The target was a STAS/SEC14 domain-containing protein from Rufibacter, or possibly one domain of it.

Target sequence: MPLQERNKKHMDPTYLHFTNSLGRRYCVVRYIKSNQLLNLIWQGTASEESIKEVREGVLQLLRSYPCTAILDDTQKLFHGPSAILFELTEADWNFKVADLGVARIAHVLNPNAEVPGVIPAKHGYPEVGYFTHHMDALEWLNRKSA

Starting binder sequence: SYEAVKKMMLAAGEEPETKTFKDGDVDVTVTARNNTVTVTLTLGGKSETYAGSVPAMDEPAVEYILPVIKPLVRYFRRKVRKQ

Structure prediction before any mutation:
Amino acid sequence: MPLQERNKKHMDPTYLHFTNSLGRRYCVVRYIKSNQLLNLIWQGTASEESIKEVREGVLQLLRSYPCTAILDDTQKLFHGPSAILFELTEADWNFKVADLGVARIAHVLNPNAEVPGVIPAKHGYPEVGYFTHHMDALEWLNRKSA
Amino acid sequence: SYEAVKKMMLAAGEEPETKTFKDGDVDVTVTARNNTVTVTLTLGGKSETYAGSVPAMDEPAVEYILPVIKPLVRYFRRKVRKQ
């Protein structure tokens, strides 16, 4: 059995981390109860399979810890821009997290990324914002819905 | 045009539907089939292909993903021009 699965132990259930086959942590997922926020922090490189693994782990976590917002911080992810744009167009996963209660997703990209701005919510889909600065994303997530 | 792409995507089923147009000097080809959208960008003999999925190829999904295509074109143009 490959060791691609995350090493989930008896730890605080508001915290997950994902490691690659070299034992390096490439994503941390934290639940911030006070904001009903799920914070994803990426670092290093992640394969397409690793990204899918995190996405599945988030879906499972949301069933236990409903959140209204996801902050997806990819500033330190050195994965190629095609993988980032794949995430930006992945409406299937966005539909699933919206079904679990997520109203807004903020993506924080590296400073050189081209971003589409804010994509308005559609029926069954969350509102999505793209940012190059972490604090701008947090400010946006904390605004009241229109 | 992006409105033509919207109409094409909404008509897509098992048979792939394709629309090609120019955004400046970039050739943009969008293909929709079932629940998959593929965008192929070409500039100066260089091509890149990007793919994504939707839960269903309906108007909410199409209107949700269309705004990402133009920033993708801008990114691709900048990347090729730096080479």

All structures and binding effects described here were computed, not measured.

The first mutant carried A61→F in the binder's second helix, where alanine had packed against Y125 of the target. In a word, the predicted effect was unfavorable. The mutant could not be placed on the target with confidence, so no contacts could be assigned to the phenylalanine. The ring may have been too large for the space beside Y125. The starting design remained the reference, the best design so far and the parent of the next mutant.

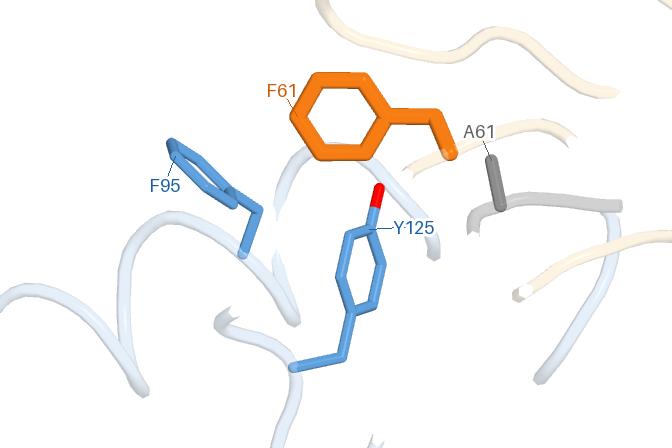
A61→F near target F95 and Y125, with the old side chain in gray, the new one in orange and the target's residues in blue. In every panel, a dashed line is a polar contact in that particular model; some don't hold up in repeat predictions, and the text doesn't count them.

The mutation V68→Y, further along the same helix, replaced a valine that only grazed target L88 and I119. The model suggested that it enhanced recognition of the target. The tyrosine packed against target E87, I119 and Y130 and formed a hydrogen bond with Y130, although binder P60 lost contact with target Y125. The longer aromatic side chain probably filled space that valine could not reach. This mutant became the reference.

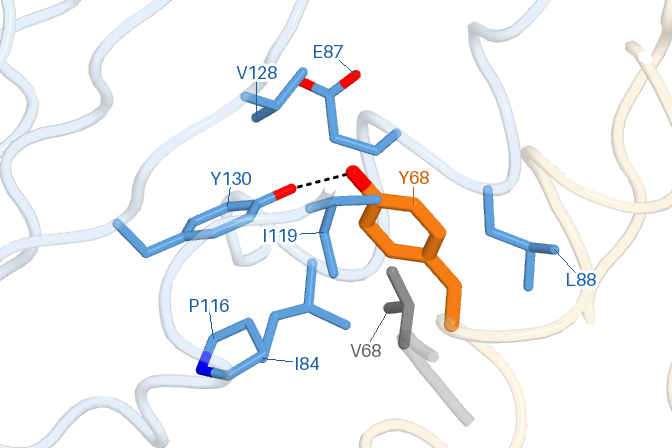
V68→Y among target residues including E87, L88, I119 and Y130.

P55→A altered a binder loop in which proline lay against target F95 and Y125. Bearing this substitution, the binder was predicted to bind less strongly. Alanine kept the contact with F95 but not with Y125, and a new contact between binder Y64 and target V128 did not compensate. Proline offers a compact nonpolar ring and also restricts the backbone, so the mutation may have cost both packing and loop rigidity. It was not retained.

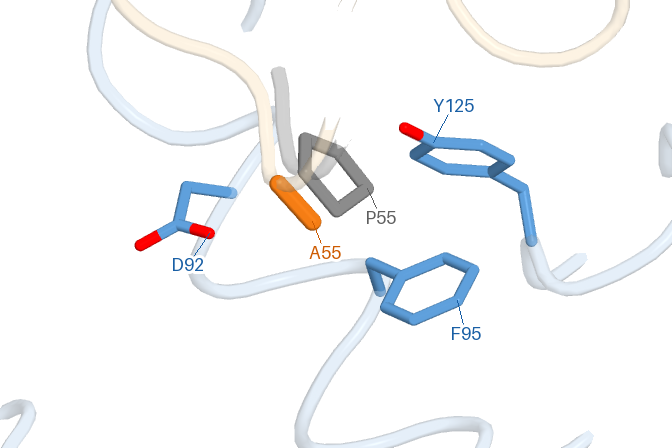
P55→A beside target D92, F95 and Y125.

P67→D changed a proline in the second helix that had no consistent contact with the target. The predicted result was an improvement. Aspartate packed against target P120 and formed a salt bridge with K122. Elsewhere, binder P60 regained target Y125 and binder P71 exchanged target I84 for P116, while the packing of binder P55 on Y125 and of binder Y64 on target N94 was lost. The new charge pair was the likeliest source of the gain, though removing a proline may also have let the helix settle differently. The reference now carried Y68 and D67.

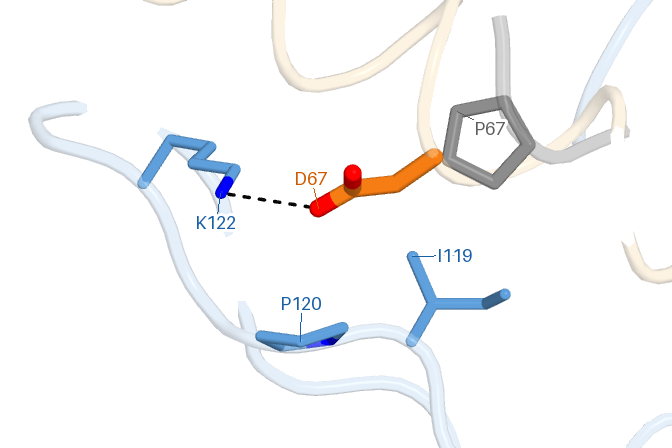
P67→D beside target I119, P120 and K122.

E63→K reversed the charge of a helix residue that packed against target K122 and, in the starting design, had formed a salt bridge with it. According to the model, the mutation severely hindered recognition, and no reliable bound arrangement emerged. A lysine here would have put one positive charge beside another, so repulsion from K122 was a reasonable explanation. The reference kept E63.

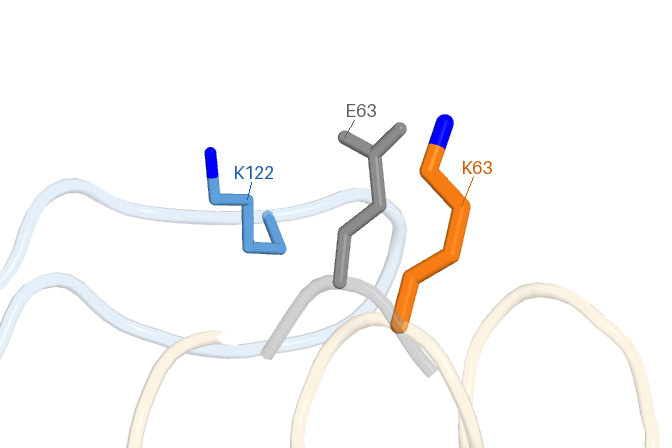
E63→K beside target K122.

S53→A lay in the binder's fourth strand, where the backbone of serine was hydrogen-bonded to the backbone of target D92. With this substitution, predicted binding was weaker. The backbone bond survived, as it needed no particular side chain. Binder V39 and I65 gained contact with target L88, but binder P55 lost its packing on D92 and binder Y68 its hydrogen bond to target Y130. These scattered changes suggested a small shift in docking without clearly explaining the loss. Serine was retained.

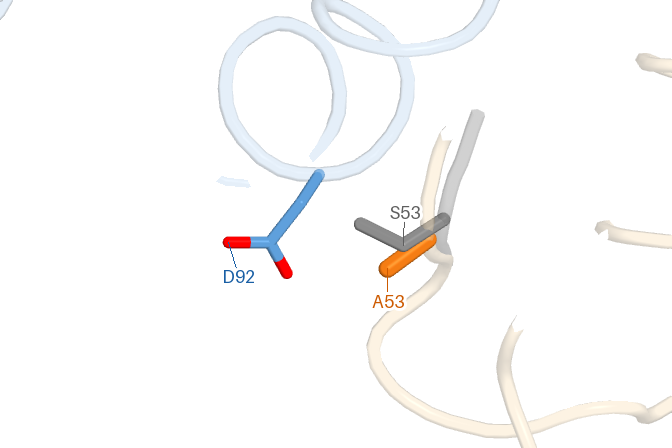
S53→A beside target D92.

A61→I placed a branched nonpolar side chain at the helix position where alanine met target Y125. The computed outcome, in short, was much worse, and the mutant had no dependable pose on the target. Isoleucine, like phenylalanine, would ordinarily pack well against a tyrosine, so lack of room seemed a likelier cause than unsuitable chemistry. The reference was unchanged.

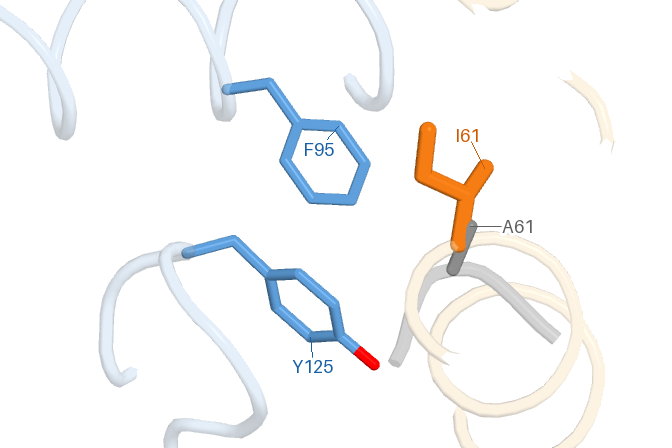
A61→I near target F95 and Y125.

A51→T changed a residue in the fourth strand that made only glancing contact with target L88 and T89. The model indicated essentially no effect on recognition. Threonine was just as loosely engaged with those residues. New contacts appeared between binder V39 and target L88, and from binder L72 and Y75 to target F86, but brought no clear benefit. The side chain at position 51 apparently contributed little, and the mutation was not carried forward.

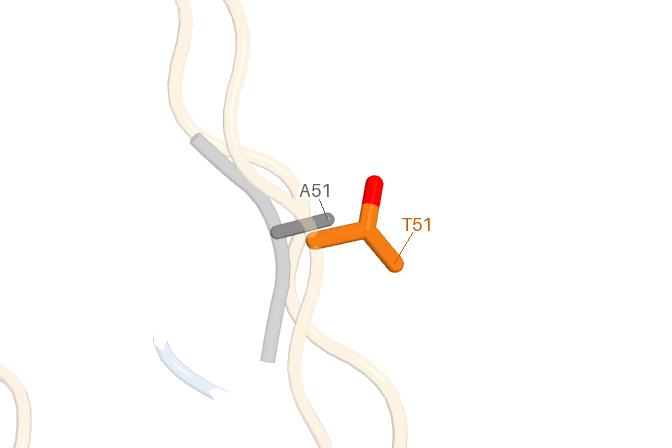
A51→T, with no target residue close enough to be drawn.

Y64→D replaced a tyrosine of the second helix that formed a hydrogen bond with target N94 and packed against K122, Y125 and P126. The aspartate mutant was predicted to bind far less strongly, and its position on the target was uncertain. Although an acid might have been expected to suit nearby K122, a short charged side chain could hardly reproduce the ring's broad packing or the reach of its hydroxyl. Y64 appeared to be an anchor of the interface and was kept.

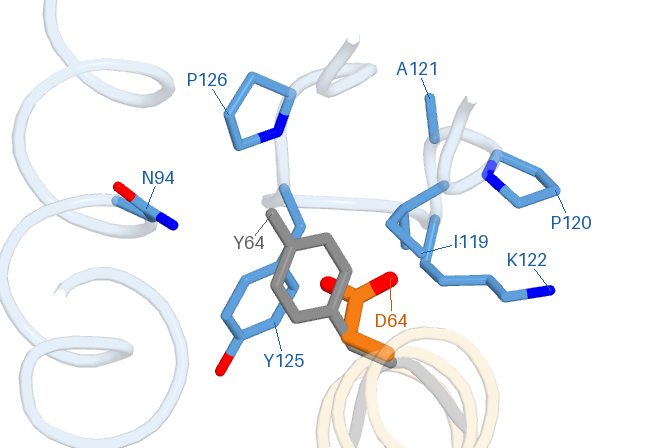
Y64→D laid onto the earlier design's pose, among target residues including N94, K122, Y125 and P126.

A61→E introduced a flexible acidic side chain in place of the alanine against target Y125. The prediction amounted to a large loss, again without a trustworthy complex. Burying a charge may have added a penalty, but what glutamate shared with phenylalanine and isoleucine was that it was larger than alanine. The reference stayed as it was.

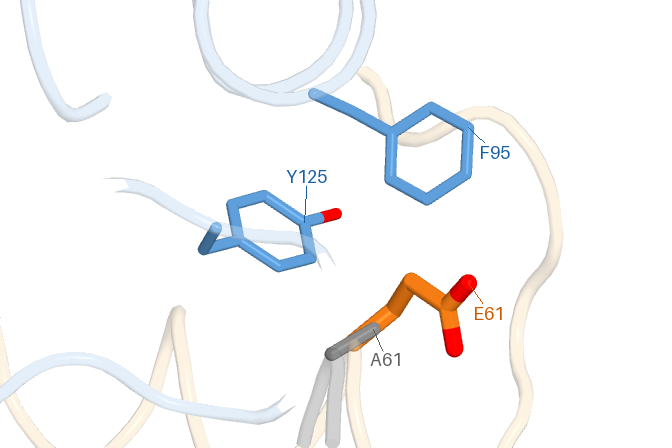
A61→E near target F95 and Y125.

P71→N replaced a proline in the second helix that packed against target P116 and I119. The model pointed to improved recognition. Asparagine packed against P116 and G117 and formed a hydrogen bond with the backbone of G117. Binder D67 gained contact with I119, binder Y68 left target Y130 and bonded to N94 instead, and binder P60 lost target Y125. A small amide is well suited to the exposed backbone of a glycine in a loop, which plausibly accounted for the gain, perhaps helped by the removal of another proline from the helix. N71 joined Y68 and D67 in the reference.

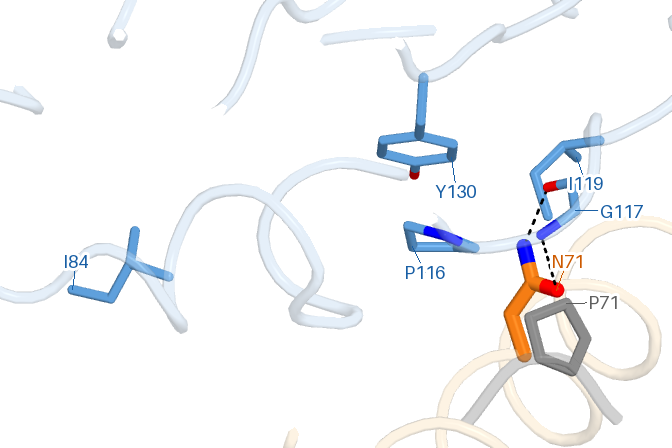
P71→N among target residues including P116, G117 and I119.

I65→Y enlarged a residue of the second helix that had only brushed target L88. Carrying the tyrosine, the binder was expected to bind much more weakly. The new ring made only marginal contact with target A91. Meanwhile, the backbone bond between binder S53 and target D92 disappeared, as did the packing of binder E63 on target K122 and of binder N71 on target G117. Losses so widely spread suggested that the bulky ring had displaced the binder or disturbed its own packing. Isoleucine was retained.

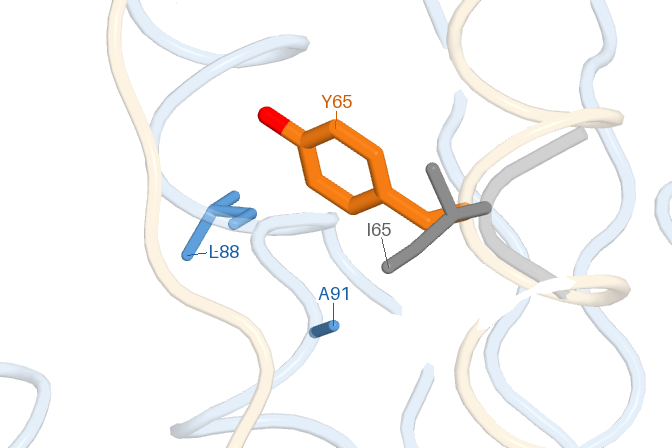
I65→Y near target L88 and A91.

A61→Q put an uncharged polar side chain where alanine packed on target Y125. The computed verdict was, briefly, far worse. Glutamine still touched Y125, but binder E63 lost contact with target K122, and binder Y64 with both I119 and K122. The longer side chain seemed to prop this part of the helix away from the target loop. Aromatic, aliphatic, acidic and neutral polar replacements had all fared worse than alanine, consistent with a limit on size, and A61 stayed.

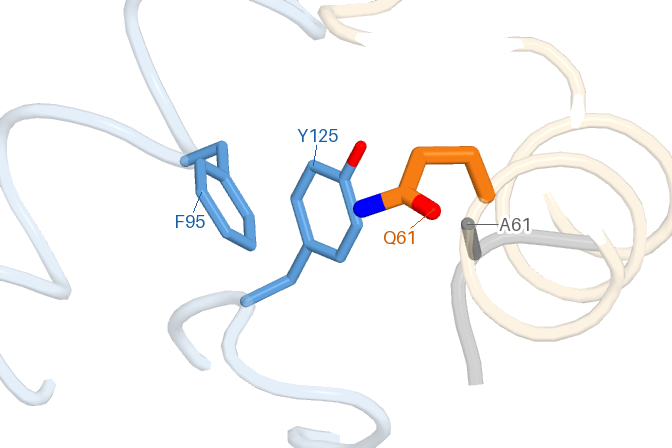
A61→Q near target F95 and Y125.

P55→V exchanged the loop proline, which in this reference packed on target F95, for a branched residue of similar size. The model suggested a severe loss of recognition. Valine made no contact with F95 and only skimmed target D92, and the backbone bond from binder S53 to D92 was lost. Since neither alanine nor valine could stand in for it, proline probably mattered for its ring shape and its hold on the loop, beyond simply being nonpolar. The mutation was discarded.

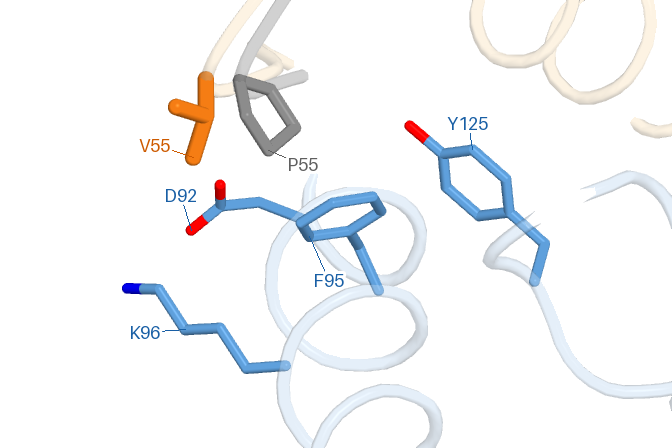
P55→V near target D92, F95, K96 and Y125.

Y50→R changed a tyrosine in the fourth strand that was by then in only slight contact with target L88. With arginine there, the binder was predicted to bind with about the same strength. The new side chain packed against L88 but gained no salt bridge. That two such different residues served equally well suggested a permissive position at the edge of the interface. The reference kept Y50.

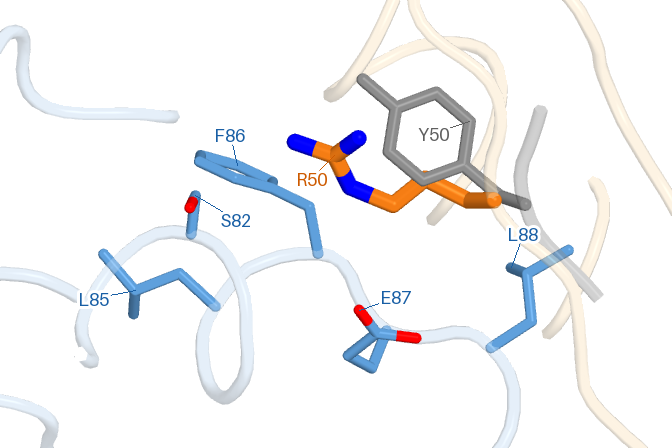
Y50→R near target residues including L85, F86, E87 and L88.

Y68→F removed the hydroxyl from the helix tyrosine that packed against target L88 and I119 and formed a hydrogen bond with N94. In a word, the prediction was neutral. Phenylalanine kept the contact with I119 but not those with L88 and N94, while binder P60 returned to target Y125. The hydroxyl thus appeared dispensable in this background, implying that the earlier advantage over valine came mainly from the aromatic ring. Tyrosine was retained.

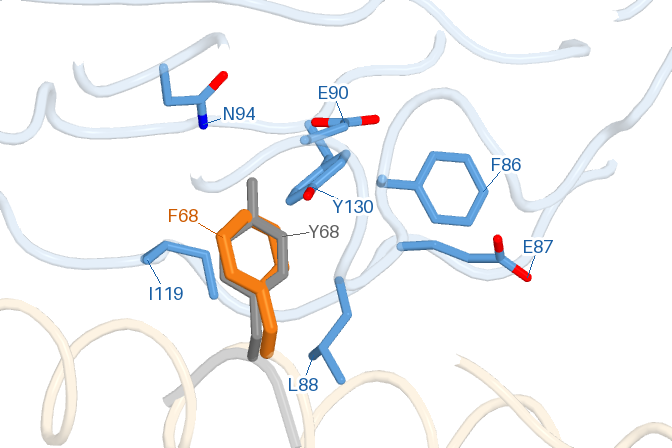
Y68→F among target residues including L88, N94, I119 and Y130.

The best design overall combined P67→D, V68→Y and P71→N. It had a confidently modelled interface and was predicted to bind far better than the starting design.

Final binder sequence: SYEAVKKMMLAAGEEPETKTFKDGDVDVTVTARNNTVTVTLTLGGKSETYAGSVPAMDEPAVEYILDYIKNLVRYFRRKVRKQ

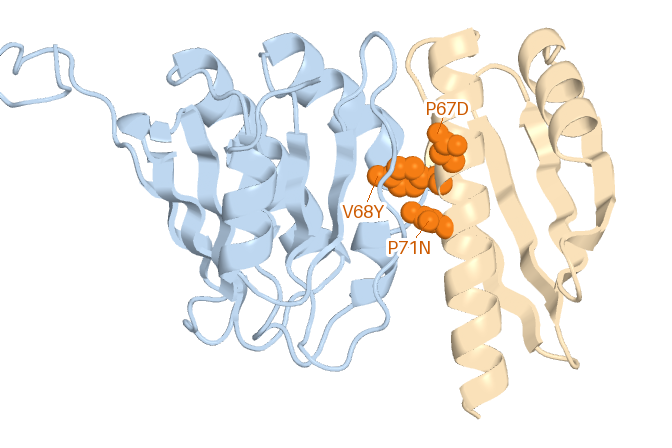
The whole final complex, with the target in pale blue, the binder in pale orange and the side chains that differ from the start as orange spheres.

The predictions favored a binder whose second helix carried aromatic residues at positions 64 and 68. Y64 reached target N94, I119, K122, Y125 and P126, while position 68 needed a ring against I119, with tyrosine and phenylalanine about equally suitable. Along the target's loop, the model preferred acidic residues at binder positions 63 and 67 near K122, and asparagine at 71 to bond with the backbone of G117. Binder R78 and K82 also formed salt bridges with target E114, and L72 packed on F86 and L88, though these positions were not varied.

Beside the helix, the favored arrangement joined the backbones of binder A51 and S53 to those of target T89 and D92, with serine preferred to alanine at 53 and proline at 55 resting on F95. Positions 50 and 51 tolerated the side chains tried without predicted gain. The changes to avoid, on these predictions, were enlarging A61 against target Y125, putting a bulky ring at 65, placing a positive charge at 63, exchanging Y64 for a short acid, and giving up the proline at 55.